Engineer: The binder covers a mostly helical face of an adenylate cyclase from Leptolyngbyaceae, where a nonpolar patch lies between charged side chains.

The target sequence is MAVNWDLLKQLYLKSDRASQFHSLALNLTRVQTLTQNRMDGPIAKHLIRESQFFIEWTVPTLDLETEIDFATDLVDLQRLLGRWKLHWEEYWDNDQKRLAMIEALKPWCDRLQQYSQARSEDITVQAS

The starting minibinder is MKRRARERRERAAEIKELADRELDEQKEEYKERVKKTGGNKEAARRAFRSFFKAFHELTTNVERRIEELEEEDEAEEEEEEAEGQ

Modelled complex:
Amino acid sequence: MAVNWDLLKQLYLKSDRASQFHSLALNLTRVQTLTQNRMDGPIAKHLIRESQFFIEWTVPTLDLETEIDFATDLVDLQRLLGRWKLHWEEYWDNDQKRLAMIEALKPWCDRLQQYSQARSEDITVQAS
Amino acid sequence: MKRRARERRERAAEIKELADRELDEQKEEYKERVKKTGGNKEAARRAFRSFFKAFHELTTNVERRIEELEEEDEAEEEEEEAEGQ
Repeated sequence: MAVNWDLLKQLYLKSDRASQFHSLALNLTRVQTLTQNRMDGPIAKHLIRESQFFIEWTVPTLDLETEIDFATDLVDLQRLLGRWKLHWEEYWDNDQKRLAMIEALKPWCDRLQQYSQARSEDITVQAS
Repeated sequence: MKRRARERRERAAEIKELADRELDEQKEEYKERVKKTGGNKEAARRAFRSFFKAFHELTTNVERRIEELEEEDEAEEEEEEAEGQ
């Protein structure tokens, strides 16, 4: 019920970049899965809130010399998630709009997984 | 009863529409601010942080106001039930 957001932030920021992108992608994928069952609305809404925090915590840490377009796209994703959350009943309780949420999230899930894989390869190759 | 609840729902809808306009304005202001940084990454980071802070504060305030309206509806229902007995 109540989430310790400070603890979650600490754990998130301690994880490497690949893990951060994976966590965000996993949350969005879980939202897609939950749209198959109307009764899971509160869980899906919570995962959207958690995803918004992940975006908020990730974007300022990106390398803006090489990742500015990605950061800008994440702002657009944050705005989209905010629109759904602000009008939750409108989007969740309408079958067509709920399916549109799945369609809007699919490219993001794919993109974040791709970014996670690229970052994992960079980290794994790094010699200690 | 019905009129007061309908008025609260209409107020909630108005608050949400105003929030949508404000969020769109904040996003456009952010885009202009990032363009003005000219590649300065520290200034760009400040612009991103400012946007997310404003976004968080606005949505939290909207959620709080909606919850307050819902609490008023619940309190009125309890008073009406007590008076009806």

How do they meet?

Analyst: The binder's first helix faces the target's D76, R79, R83 and H87, while its second lays phenylalanines across the patch around V59 and V75. All structures and binding effects here are computed, not measured. Each design is compared with the reference, the best so far.

Engineer: True or false: D to M at position 20 with E to S at position 63 weakens predicted binding.

Analyst: True, by a lot, so the start remains the reference. In the first helix, D20 bonds to the target's R79 and H87; in the second, E63 pairs with the target's K85. Both charges go and no reliable pose emerges, but neither substitution can be singled out.

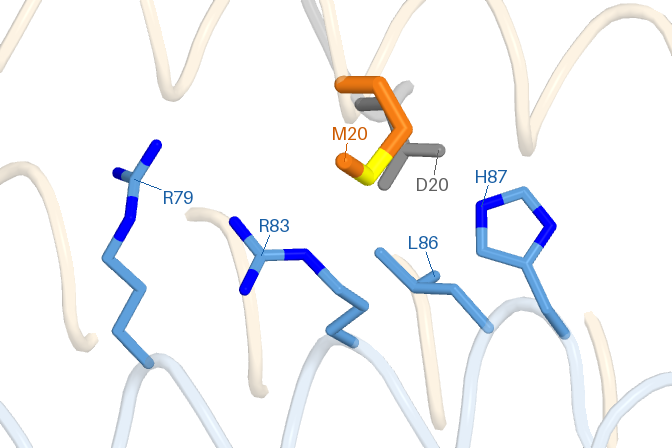
D to M at position 20 near the target's R79 and H87, with the old side chain gray, the new one orange and target residues blue. Each close-up shows one of several predicted models, with close polar atoms joined by dashes; the discussion ignores those that don't recur across predictions.

Engineer: How does binding shift, if at all, with F to H at position 55?

Analyst: The prediction hardly shifts, and F55 stays. This second-helix ring touches the target's Q78 and R79. Histidine keeps only Q78, which seems to suffice.

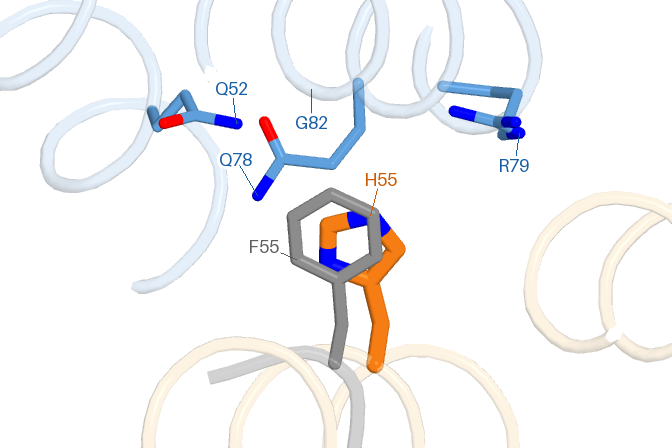
F to H at position 55, beside the target's Q78 and R79.

Engineer: Is D to P at position 20 with F to L at position 51 bad news?

Analyst: Yes, predicted binding is far worse, with no dependable pose. Proline removes D20's charge and may distort the helix, while leucine replaces a second-helix ring touching the target's V75. Either could be responsible.

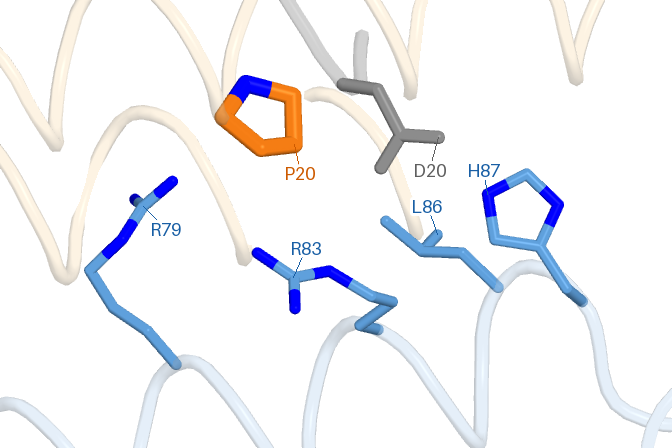
D to P at position 20, near the target's R79 and H87.

Engineer: Does F to L at position 51 alone leave binding better or worse?

Analyst: Far worse in the prediction, again without a trustworthy pose. This substitution is enough to do the damage. Leucine is also nonpolar, so the ring's size or shape probably matters beside the target's V75.

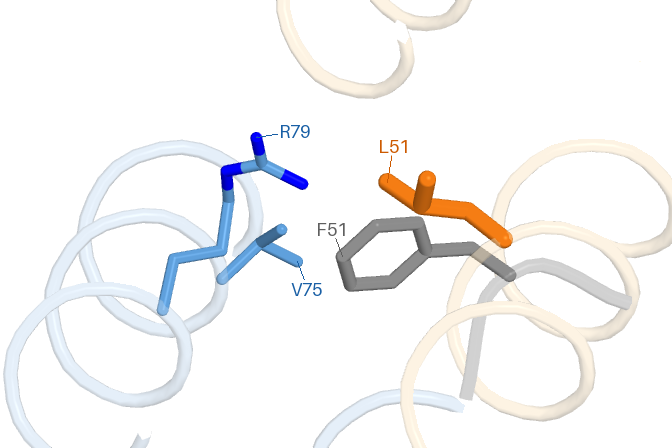
F to L at position 51, near the target's V75 and R79.

Engineer: True or false: H to R at position 56 loosens binding.

Analyst: False; it is predicted to tighten, and this becomes the reference. In the second helix, H56 rests against the target's F53. The longer, positive arginine forms a salt bridge with the target's E56, the likely source of the gain.

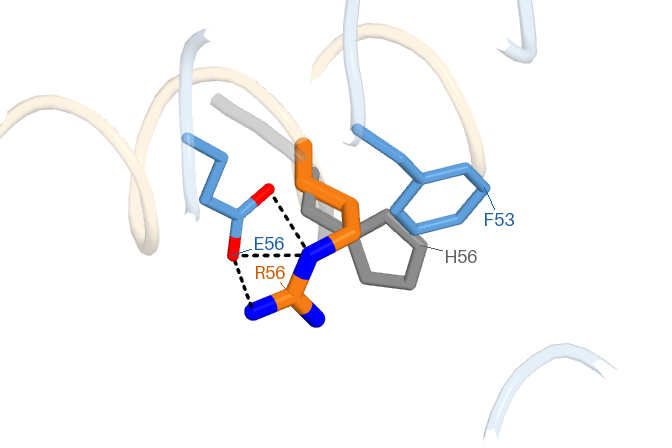
H to R at position 56, by the target's F53 and E56.

Engineer: Which way does binding move with Y to F at position 30 and K to P at position 41?

Analyst: Upward in the prediction, so both join R56 in the reference. F30 keeps its contact with the target's V75 but loses the hydrogen bond to T72. P41, at the start of the second helix, still touches the target's E65 without lysine's salt bridge. The binder's K31 gains a bridge to the target's D76. Proline often suits a helix start, but the credit can't be divided.

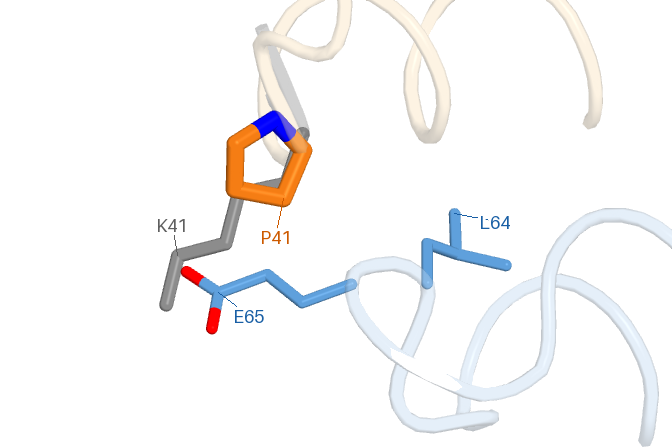
K to P at position 41, near the target's L64 and E65.

Engineer: Is K to Q at position 16 bad news?

Analyst: Yes, modelled binding drops sharply. In the first helix, K16 lies against the target's L86 and H87, whereas glutamine touches R83 and H87. The pose shifts, and the binder's D24 loses its bridge to R83. Lysine's length or charge may hold this end in place.

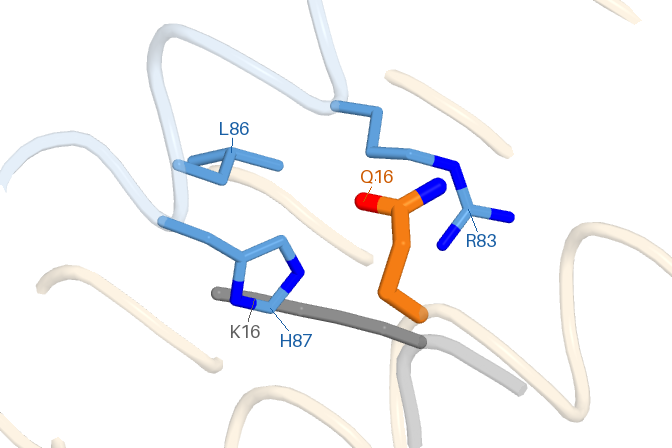
K to Q at position 16 near the target's R83, L86 and H87, with the old binder laid onto the new pose.

Engineer: Is binding better or worse with N to D at position 40?

Analyst: Neither; it is predicted to be about equal, and N40 stays. Neither side chain makes lasting target contact from this loop.

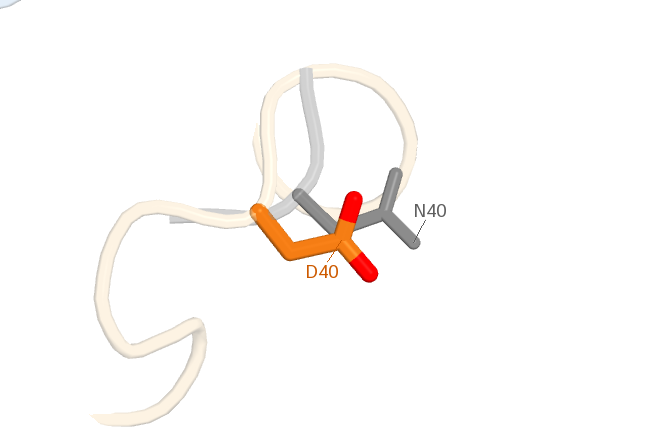
N to D at position 40, with no target residue close enough to draw.

Engineer: True or false: P to I at position 41 with F to K at position 52 weakens binding.

Analyst: True, the predicted loss is large. I41 still touches the target's E65. F52 spans the target's I55, E56, V59, V75 and Q78, while lysine reaches only E56, forming a salt bridge. Lost nonpolar contact is the likelier cause, though the substitutions aren't separated.

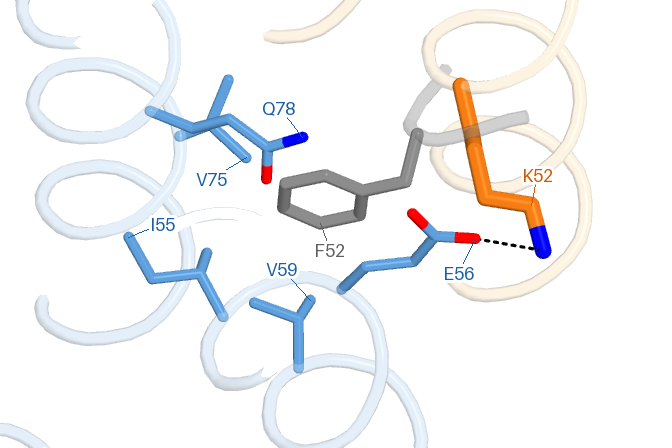
F to K at position 52, facing the target's I55, E56, V59 and V75.

Engineer: How does binding shift with D to V at position 20 and R to Y at position 56?

Analyst: Downward in the prediction. V20 touches the target's R83 and L86 but gives up aspartate's bonds to R79, R83 and H87. Y56 loses steady contact, including the bridge to the target's E56. Either lost charge pairing could explain it.

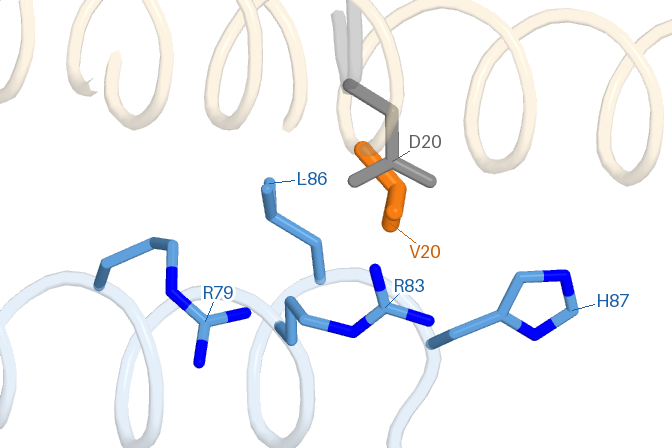
D to V at position 20, near the target's R79, R83 and L86.

Engineer: Is K to Y at position 27 bad news?

Analyst: Neither good nor bad, by the prediction, so K27 stays. From the first helix, tyrosine still touches the target's V75 and R79, and a hydrogen bond replaces the salt bridge to D76. The binder's D20 loses its bonds to R79 with no evident net cost.

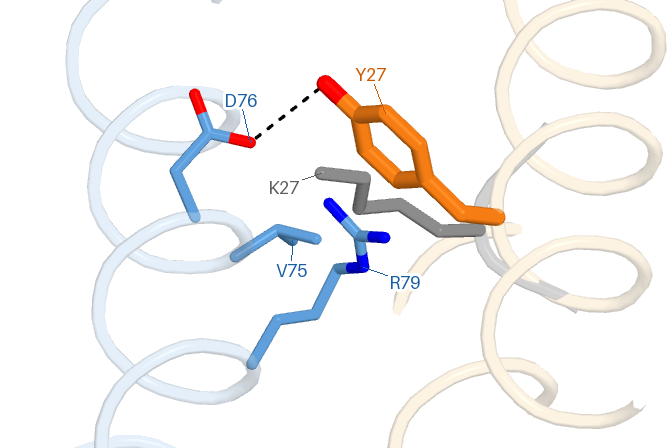
K to Y at position 27, by the target's V75, D76 and R79.

Engineer: Better or worse: R to K at position 45 with F to G at position 52?

Analyst: Far worse, as modelled. In the second helix, R45 hydrogen-bonds to the target's backbone at P60 and L62, which lysine only grazes. Glycine leaves F52's nonpolar patch uncovered and may loosen the helix. Both could contribute.

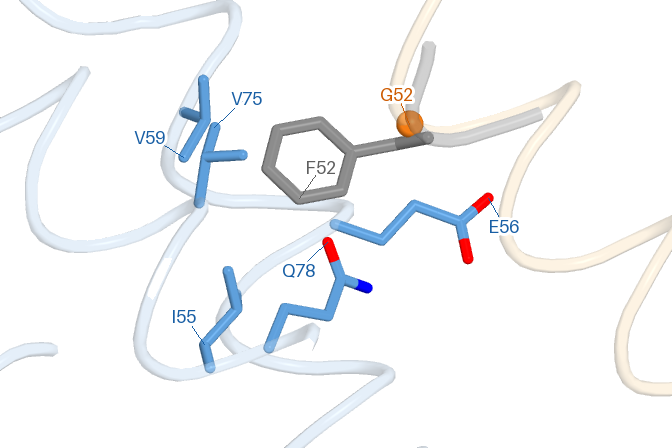
F to G at position 52, opposite the target's I55, V59 and V75.

Engineer: True or false: L to Q at position 23 with E to N at position 70 weakens binding.

Analyst: False; predicted binding is roughly equal, and the reference stands. In the first helix, Q23 keeps leucine's contact with the target's R79 and adds a hydrogen bond. Position 70, in the second, has no lasting contact either way.

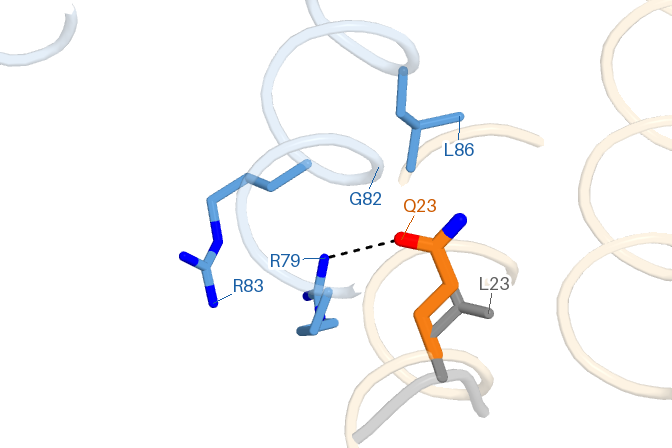
L to Q at position 23, near the target's R79 and R83.

Engineer: Does binding shift with K to N at position 27 and E to R at position 63?

Analyst: Not appreciably in the prediction, so neither is kept. N27 touches the target's R79 but loses V75 and D76. R63 gives up the bridge to the target's K85 and sits near another positive charge. Both lost bridges seem dispensable here.

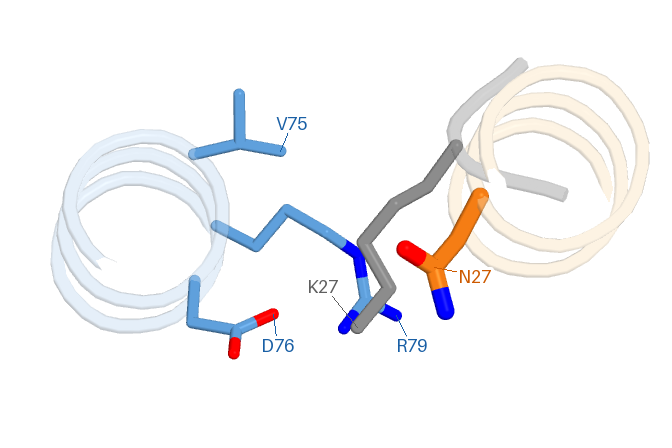
K to N at position 27, near the target's V75, D76 and R79.

Engineer: Is K to S at position 31 with F to L at position 51 bad news?

Analyst: Yes, computed binding falls steeply. S31, in the first helix, loses the bridge to the target's D76. L51 still touches the target's V75, yet its earlier result alone makes it the main suspect. The contacts don't fully explain its effect.

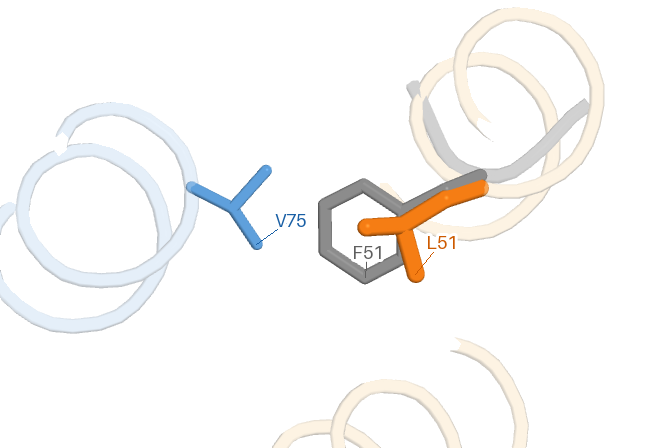
F to L at position 51, beside the target's V75.

Engineer: Is binding better or worse with D to S at position 24 and K to L at position 27?

Analyst: Neither; the prediction is about level, and the reference holds. In the first helix, S24 trades salt bridges with the target's R79 and R83 for a hydrogen bond to R79. L27 keeps only its R79 contact. The neighbouring D20 may supply enough negative charge.

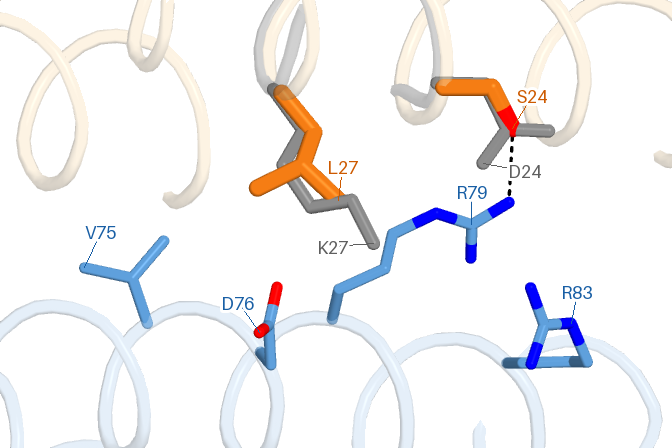
D to S at position 24 and K to L at position 27, near the target's D76, R79 and R83.

Engineer: True or false: E to Q at position 70 weakens binding.

Analyst: False; predicted binding is much the same, and E70 stays. Neither side chain holds on to the target.

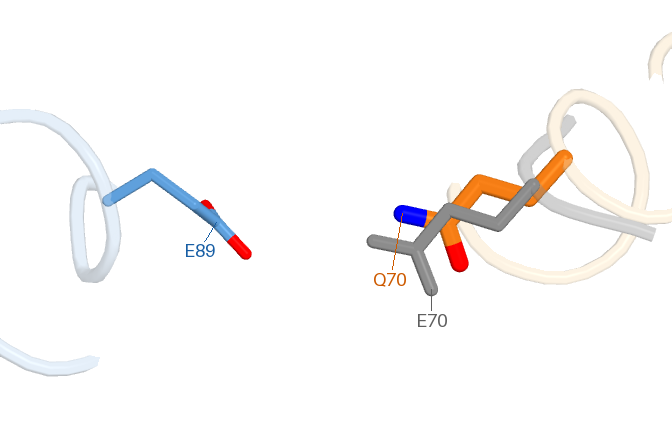
E to Q at position 70, with the target's E89.

Engineer: Which design is best overall?

Analyst: The one with Y to F at position 30, K to P at position 41 and H to R at position 56. Its modelled interface is confident, and its predicted binding is far better than the start's.

Its sequence is MKRRARERRERAAEIKELADRELDEQKEEFKERVKKTGGNPEAARRAFRSFFKAFRELTTNVERRIEELEEEDEAEEEEEEAEGQ

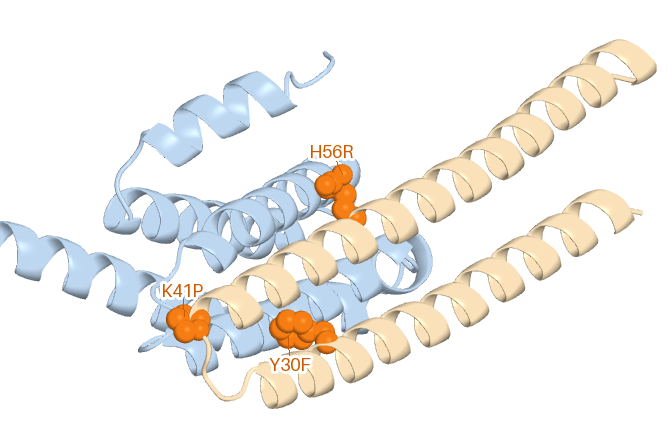
The final complex, with the target pale blue, the binder pale orange and side chains that differ from the start as orange spheres.

Engineer: What does this target want from a binder?

Analyst: The predictions favor aromatic rings over the patch around the target's V59 and V75: the binder's F51, probably F52, and the untested F48. They favor arginine at binder position 56 facing the target's E56, lysine at 16 beside L86, and F30 and P41 as a pair. D20, near the target's arginines, and R45, at its backbone, look worth keeping, though neither is changed alone.

Binder positions 23, 24, 27, 40, 55, 63 and 70 appear tolerant. The predictions argue against leucine at 51 and glutamine at 16 and, less directly, against removing the acid at 20 or the ring at 52.